Target, the integrative and conjugative element protein (TIGR02256 family) from Gillisia sp. Hel_I_86, possibly a single domain of it: MFRMQLVDVLYHKSVLEVFSSEIEKFGLIETGGVLLGYNQNNQLIITRATDGGPKAIHEDFYFQADSHYIDMIIDMEYANSDGKIGYVGEWHSHPQIYPTPSEVDLNSLLEITESSKTTNILLIIGAVDFDNTKFIDQTISIIKKFNENKFYSLNQIIF

Starting binder: MFTTYDELRQFSRDALREGRDKGEILAEILKAIAYFLEKAEQGDEQAKKDLANAIVDYIRVARR

All structures and outcomes below are model predictions, and none has been checked by experiment.

## Variant 1: N53->I + R60->L

When N53->I + R60->L is introduced into the starting binder, predicted binding declines sharply. Both positions lie in binder helix 3. In the parent sequence, N53 rests against target Q96 and Y98 and hydrogen-bonds to the backbone of I97 and Y98. Binder R60 hydrogen-bonds to the backbone of target L28 and D60 and lies against F61 and P95.

Neither aliphatic replacement can form side-chain hydrogen bonds, and the model finds no reliable placement for the variant. The loss cannot be assigned to either replacement alone, and the parent stays.

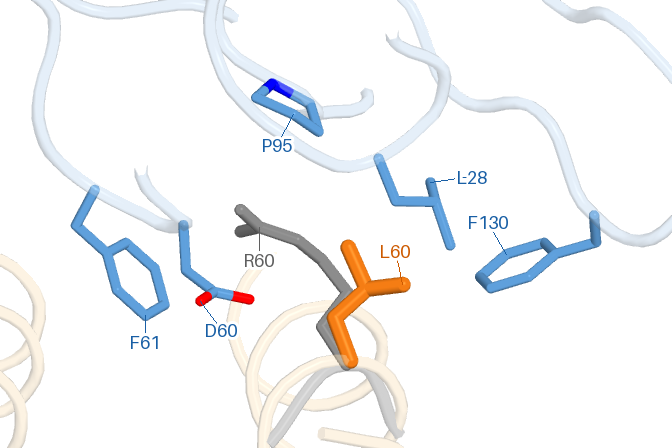
R60->L, with the variant laid onto the parent's pose near target L28, D60, F61, P95 and F130; the old side chain is gray, the new one orange and the target's residues blue. Throughout, dashed lines are the polar contacts of just the one model drawn; some don't hold up in repeat predictions, and the text doesn't count them.

## Variant 2: R9->E

By the model's reckoning, the R9->E variant is a far weaker binder than the parent sequence. R9, in binder helix 1, forms a salt bridge with target E30, hydrogen-bonds to H94 and leans on F61. With glutamate here, the docking becomes uncertain. The likely cause is the charge reversal, which puts a shorter, acidic side chain where it would repel target E30. R9 stays.

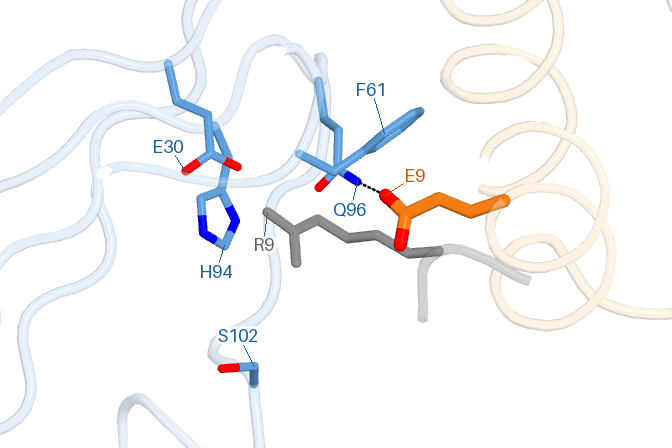
R9->E with target E30, F61, H94, Q96 and S102.

## Variant 3: D6->N

The affinity prediction for D6->N is an improvement over the parent sequence. In binder helix 1, D6 hydrogen-bonds to target T100, whereas N6 only grazes T100 and P101, so the contacts do not explain the gain. Asparagine keeps the size and polarity of aspartate without the charge, and may be cheaper to shield from water beside this uncharged stretch of loop. D6->N is carried forward.

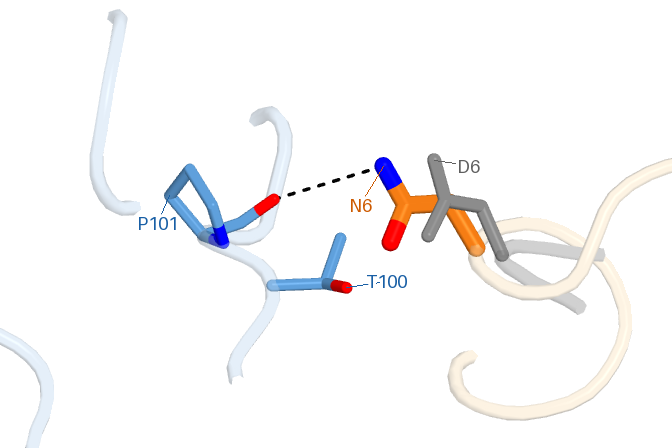
D6->N beside target T100 and P101.

## Variant 4: R13->M + R17->M

The sequence containing R13->M + R17->M is predicted to bind the target much more loosely. These arginines sit a turn apart on binder helix 1. R13 lies against target F61 and Y62, while R17 touches Y62 and forms a salt bridge with E59.

Methionine keeps a long, flexible chain, but cannot pair with a carboxylate or offer a positive charge to an aromatic ring. No dependable complex emerges. The charges probably matter on this acidic and aromatic patch, though the variant does not show which matters more. Both arginines stay.

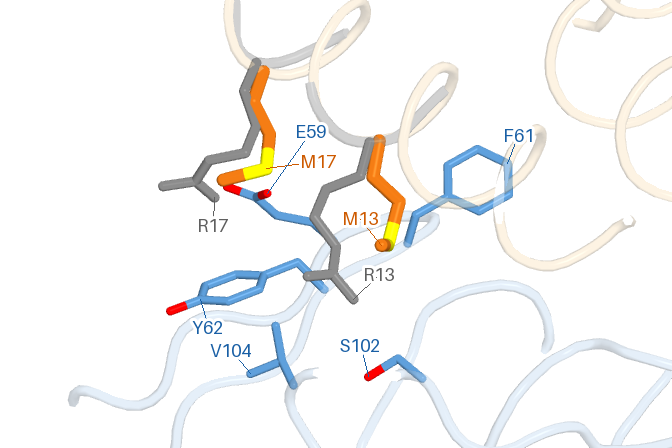
R13->M + R17->M, with the variant laid onto the parent's pose near target E59, F61 and Y62.

## Variant 5: Y5->W + R63->L

Should Y5->W + R63->L be adopted, the target is expected to be held far more weakly. Binder Y5, in helix 1, touches and hydrogen-bonds to target Q96. Binder R63, at the end of helix 3, forms a salt bridge with target D131.

The model cannot settle on a position for this variant. The larger tryptophan ring may fit poorly beside Q96, and leucine cannot keep the salt bridge, but either or both could be responsible. Neither replacement is kept.

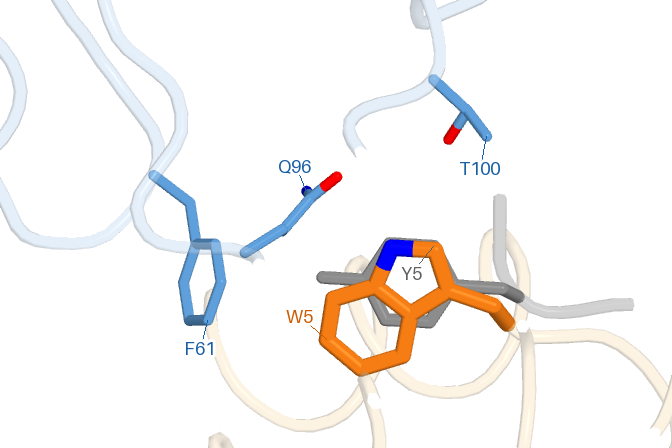
Y5->W with target F61, Q96 and T100.

## Variant 6: D57->S

When D57->S enters the parent sequence, modelled binding declines. Position 57 in binder helix 3 touches target F61 with either side chain, and the differences appear elsewhere. Binder Y5 loses its hydrogen bond to target Q96, and binder R60 loses both its bond to the backbone of target D60 and its contact with F61.

Aspartate may help hold nearby binder side chains in place, or serine may make the helix a little less stable. D57 is retained.

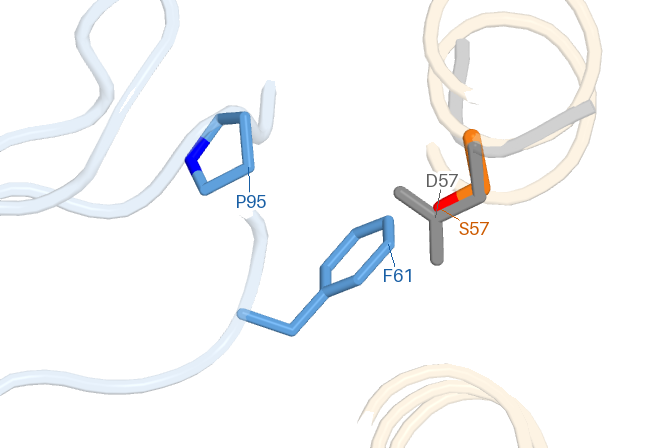
D57->S with target F61 and P95.

## Variant 7: F36->M + R60->I

The model rates the F36->M + R60->I variant a stronger binder than the parent sequence. Position 36, in binder helix 2, has no lasting contact with the target before or after. Binder R60 hydrogen-bonds to the backbone of target L28 and D60 and touches F61, P95 and F130. I60 gives up those bonds and F130, and nestles against target D60, F61 and P95.

Elsewhere, binder R9 gains close contact with target H94. Binder Y5 loses its hydrogen bond to target Q96, and binder R17 and V61 lose their contacts with target Y62 and F61, respectively.

A compact hydrophobic side chain plausibly suits the rings of target F61 and P95, although an indirect contribution from M36 cannot be excluded. The hydrogen bonds of R60 appear dispensable, which points suspicion in variant 1 toward N53->I, with the caveat that leucine and isoleucine differ in shape. Both replacements are carried forward.

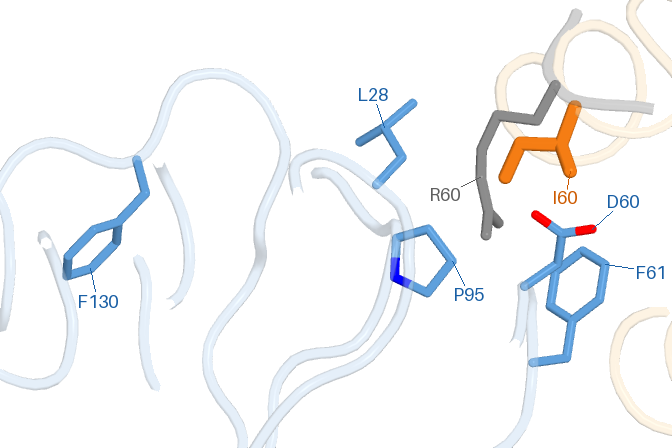
R60->I among target L28, D60, F61, P95 and F130.

## Variant 8: K49->R

Predicted affinity with K49->R shows no real departure from the parent sequence. Lysine and arginine at this position in binder helix 3 both lie against target Y98. Each has a long chain with a positive tip, a good match for an aromatic ring, which may be why they are interchangeable. With nothing gained, K49 stays.

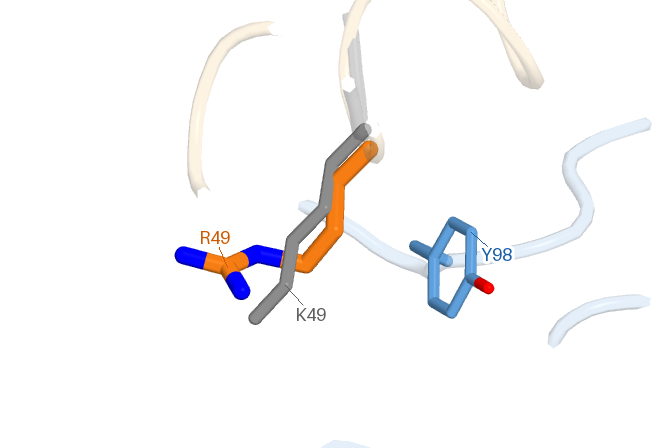
K49->R beside target Y98.

## Variant 9: A52->L

The sequence containing A52->L is computed to bind far more loosely. A52, in binder helix 3, sits against target I97 and Y98. L52 touches only Y98, and its neighbour N53 loses its close contact with that tyrosine. New hydrogen bonds from binder N6 and R9, to the backbone of target P101 and F61 respectively, do not make up the difference.

The space here seems sized for a methyl group, so leucine probably disturbs the seating of helix 3 on the target loop. A52 is retained.

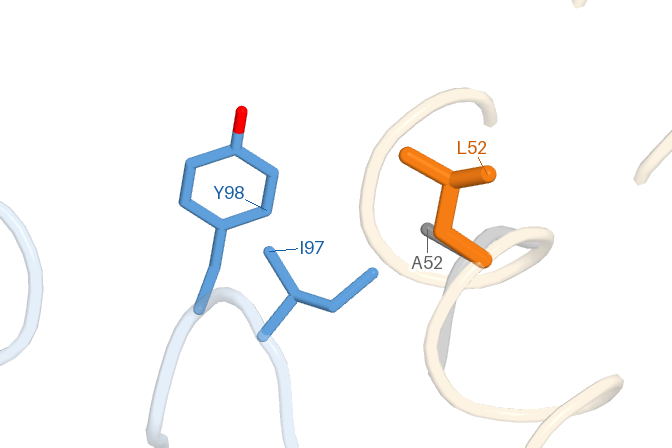
A52->L with target I97 and Y98.

## Variant 10: N6->Q + N53->F

Should N6->Q + N53->F be adopted, the model expects a much weaker hold on the target. Binder N6 only brushes target T100 and P101, and glutamine lengthens it while keeping the amide. At binder position 53, phenylalanine puts a bulky ring against target Q96 and Y98 and cannot bond to the backbone of I97 and Y98.

The variant has no trustworthy docked structure. N53->F is the more drastic change and the likelier cause, but it is not isolated here. The parent is unchanged.

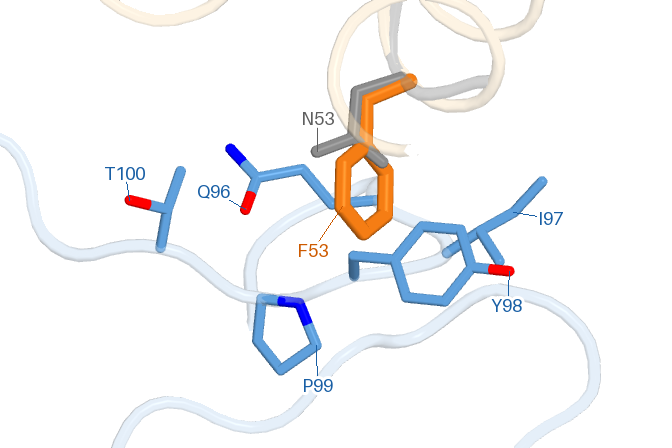
N53->F, with the variant laid onto the parent's pose near target Q96, I97, Y98, P99 and T100.

## Variant 11: K49->I

When K49->I is introduced, predicted binding falls steeply. Binder I49 still touches target Y98, but binder N53 no longer fits against that ring, and binder R9 gains a hydrogen bond to the backbone of target F61.

Since arginine is tolerated and isoleucine is not, position 49 seems to need length, flexibility or positive charge, beyond simple contact with Y98. As in variant 9, a large decline accompanies a loosened contact between binder N53 and target Y98. K49 stays.

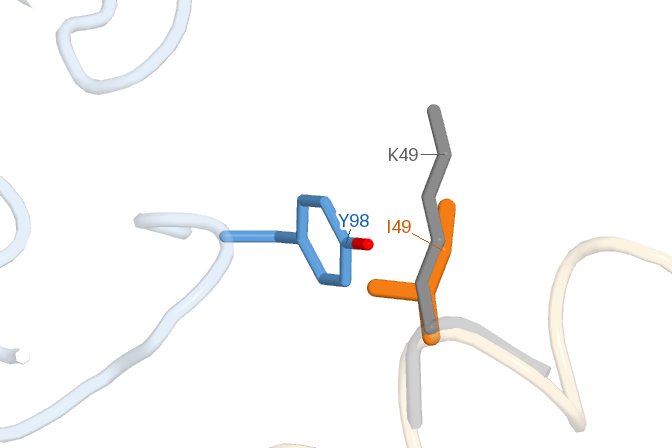
K49->I beside target Y98.

## Variant 12: N53->G

By the model's estimate, the N53->G variant is a far weaker binder than the parent sequence. Glycine removes the side chain that rests on target Q96 and Y98 and bonds to the backbone of I97 and Y98, and the binder can no longer be placed with confidence.

This variant isolates position 53. Glycine may also weaken helix 3, but the isoleucine, phenylalanine and glycine variants all lack the amide and all fare badly, which suggests that its backbone hydrogen bonds anchor the interface. N53 is retained.

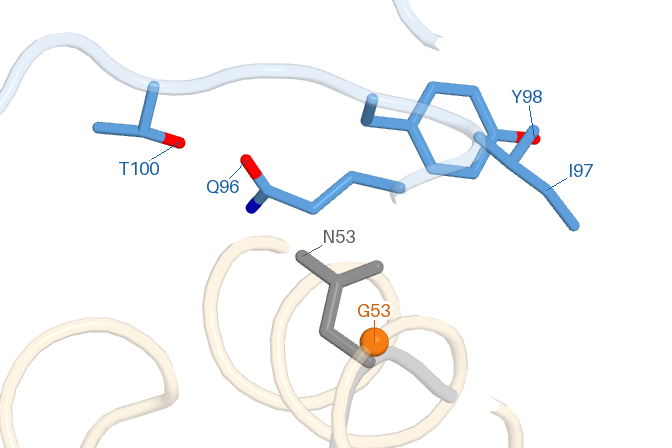
N53->G with target Q96, I97, Y98 and T100.

## Variant 13: Y5->D

For Y5->D, the computed affinity is an improvement over the parent sequence. By now binder Y5 lies against target Q96 and T100 without a hydrogen bond. D5 restores a bond to Q96. In addition, binder N6 bonds to the backbone of target P101, binder R9 reaches target Q96, and binder I60 reaches target L28.

A short hydrogen-bond acceptor suits the glutamine amide, and removing the ring may let the binder settle closer. Aspartate is also generally favorable near the start of a helix. Y5->D is carried forward.

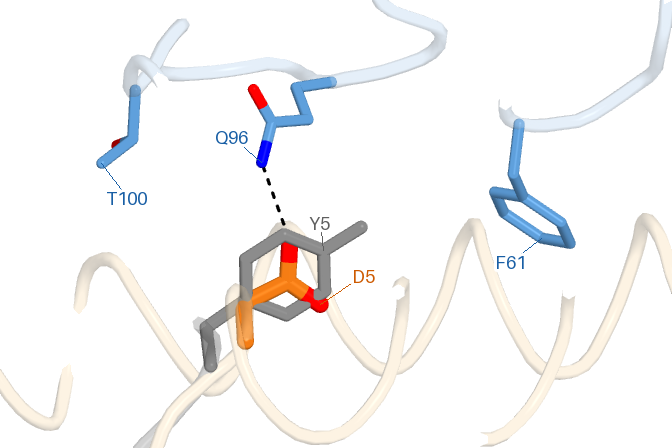
Y5->D with target F61, Q96 and T100.

## Variant 14: S12->D + R63->F

The sequence containing S12->D + R63->F is modelled as binding much more loosely. In the parent, binder S12 in helix 1 sits against target F61, and binder R63 only skims target L28. The variant docks in a different pose, where neither new side chain keeps a consistent contact with the target.

A carboxylate pressed against the F61 ring would be unfavorable and could displace the binder. However, both variants that replace R63 with a hydrophobic residue fare badly, each alongside another change, so that position may contribute too. Neither replacement is kept.

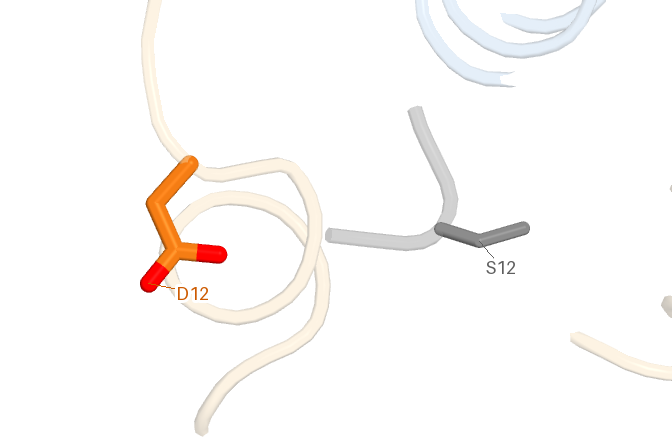
S12->D, with the parent binder laid onto the new pose and no target residue close enough to be drawn.

## Variant 15: D5->L

Should D5->L be adopted, the target is predicted to be held more weakly. Binder L5 cannot keep the hydrogen bond to target Q96 and makes only glancing contact with Q96 and T100. Binder R9 loses its hydrogen bond to target H94, and binder I60 leaves target L28, while binder V56 and I59 gain contact with target F130.

The added hydrophobic contact apparently does not repay these losses. Aspartate outperforms both tyrosine and leucine here, consistent with a preference for a small polar partner for Q96. D5 stays.

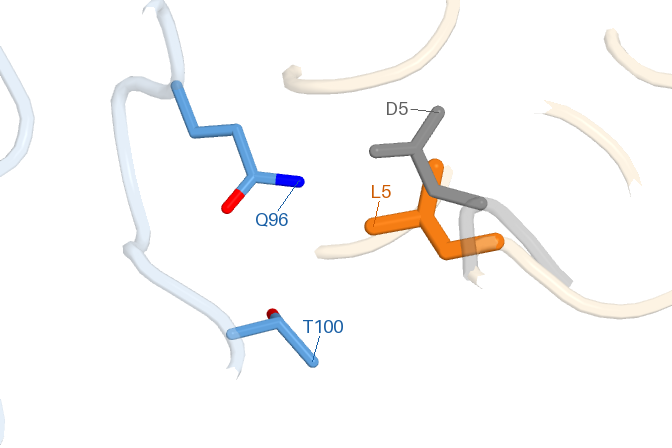
D5->L with target Q96 and T100.

## Variant 16: R17->H + V61->A

When R17->H + V61->A is introduced into the parent sequence, predicted binding declines. The salt bridge from binder R17 to target E59 becomes a hydrogen bond from H17. Binder V61, in helix 3, just reaches target F61, and A61 loses even that. Binder R13 takes up a salt bridge with target E59 and binder I59 gains target F130, but binder R9 loses its hydrogen bond to target H94.

The shorter, mostly neutral histidine is probably a poorer partner for E59, and R13 may compensate only in part. The smaller side chain at binder position 61 could also contribute. The parent stands.

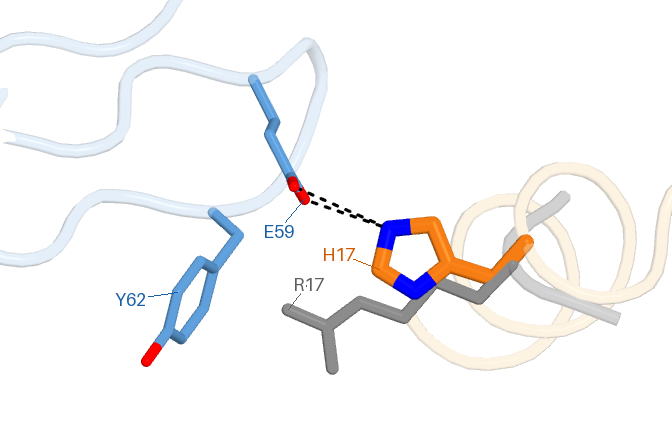
R17->H with target E59 and Y62.

## What the predictions favor

The best design is variant 13, which carries Y5->D + D6->N + F36->M + R60->I. It is predicted to bind far better than the starting binder, with a confidently modelled interface.

Final binder: MFTTDNELRQFSRDALREGRDKGEILAEILKAIAYMLEKAEQGDEQAKKDLANAIVDYIIVARR

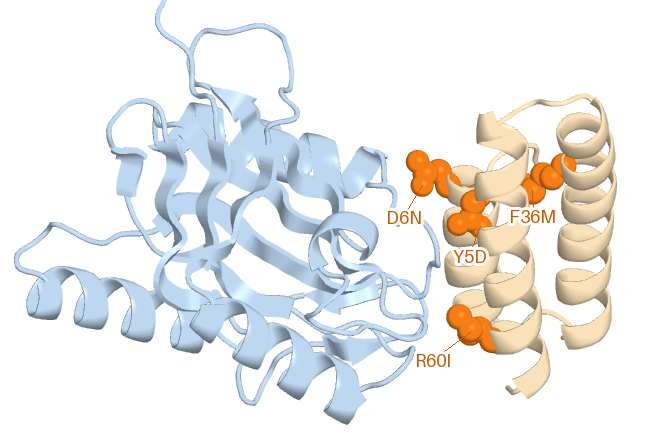
The whole final complex, with the target pale blue, the binder pale orange and the side chains that differ from the start as orange spheres.

Along the target loop from Q96 to Y98, the predictions favor a close fit from binder helix 3. This means asparagine at position 53 to bond with the backbone, a residue as small as alanine at 52, and lysine or arginine at 49 against Y98. Binder V56 adds hydrophobic contact with target P95, I97 and V128.

Target F61 is the other centre of the interface, surrounded by binder R9, S12, R13, L16, D57 and I60. Aspartate is preferred to serine at 57, and isoleucine suits 60, although its gain comes together with M36. The target's acidic residues are met by arginines: binder R9 with E30, R17 with E59, and R64 with D60. At the start of helix 1, short polar side chains do best, with binder D5 bonding to target Q96 and N6 to the backbone of P101.

The predictions argue against reversing the charge at binder position 9, removing the amide at 53, adding bulk at 52, and placing isoleucine at 49 or leucine at 5. On the weaker evidence of paired replacements, they also discourage neutralizing R13 and R17, an acid at 12, and a hydrophobic residue at 63.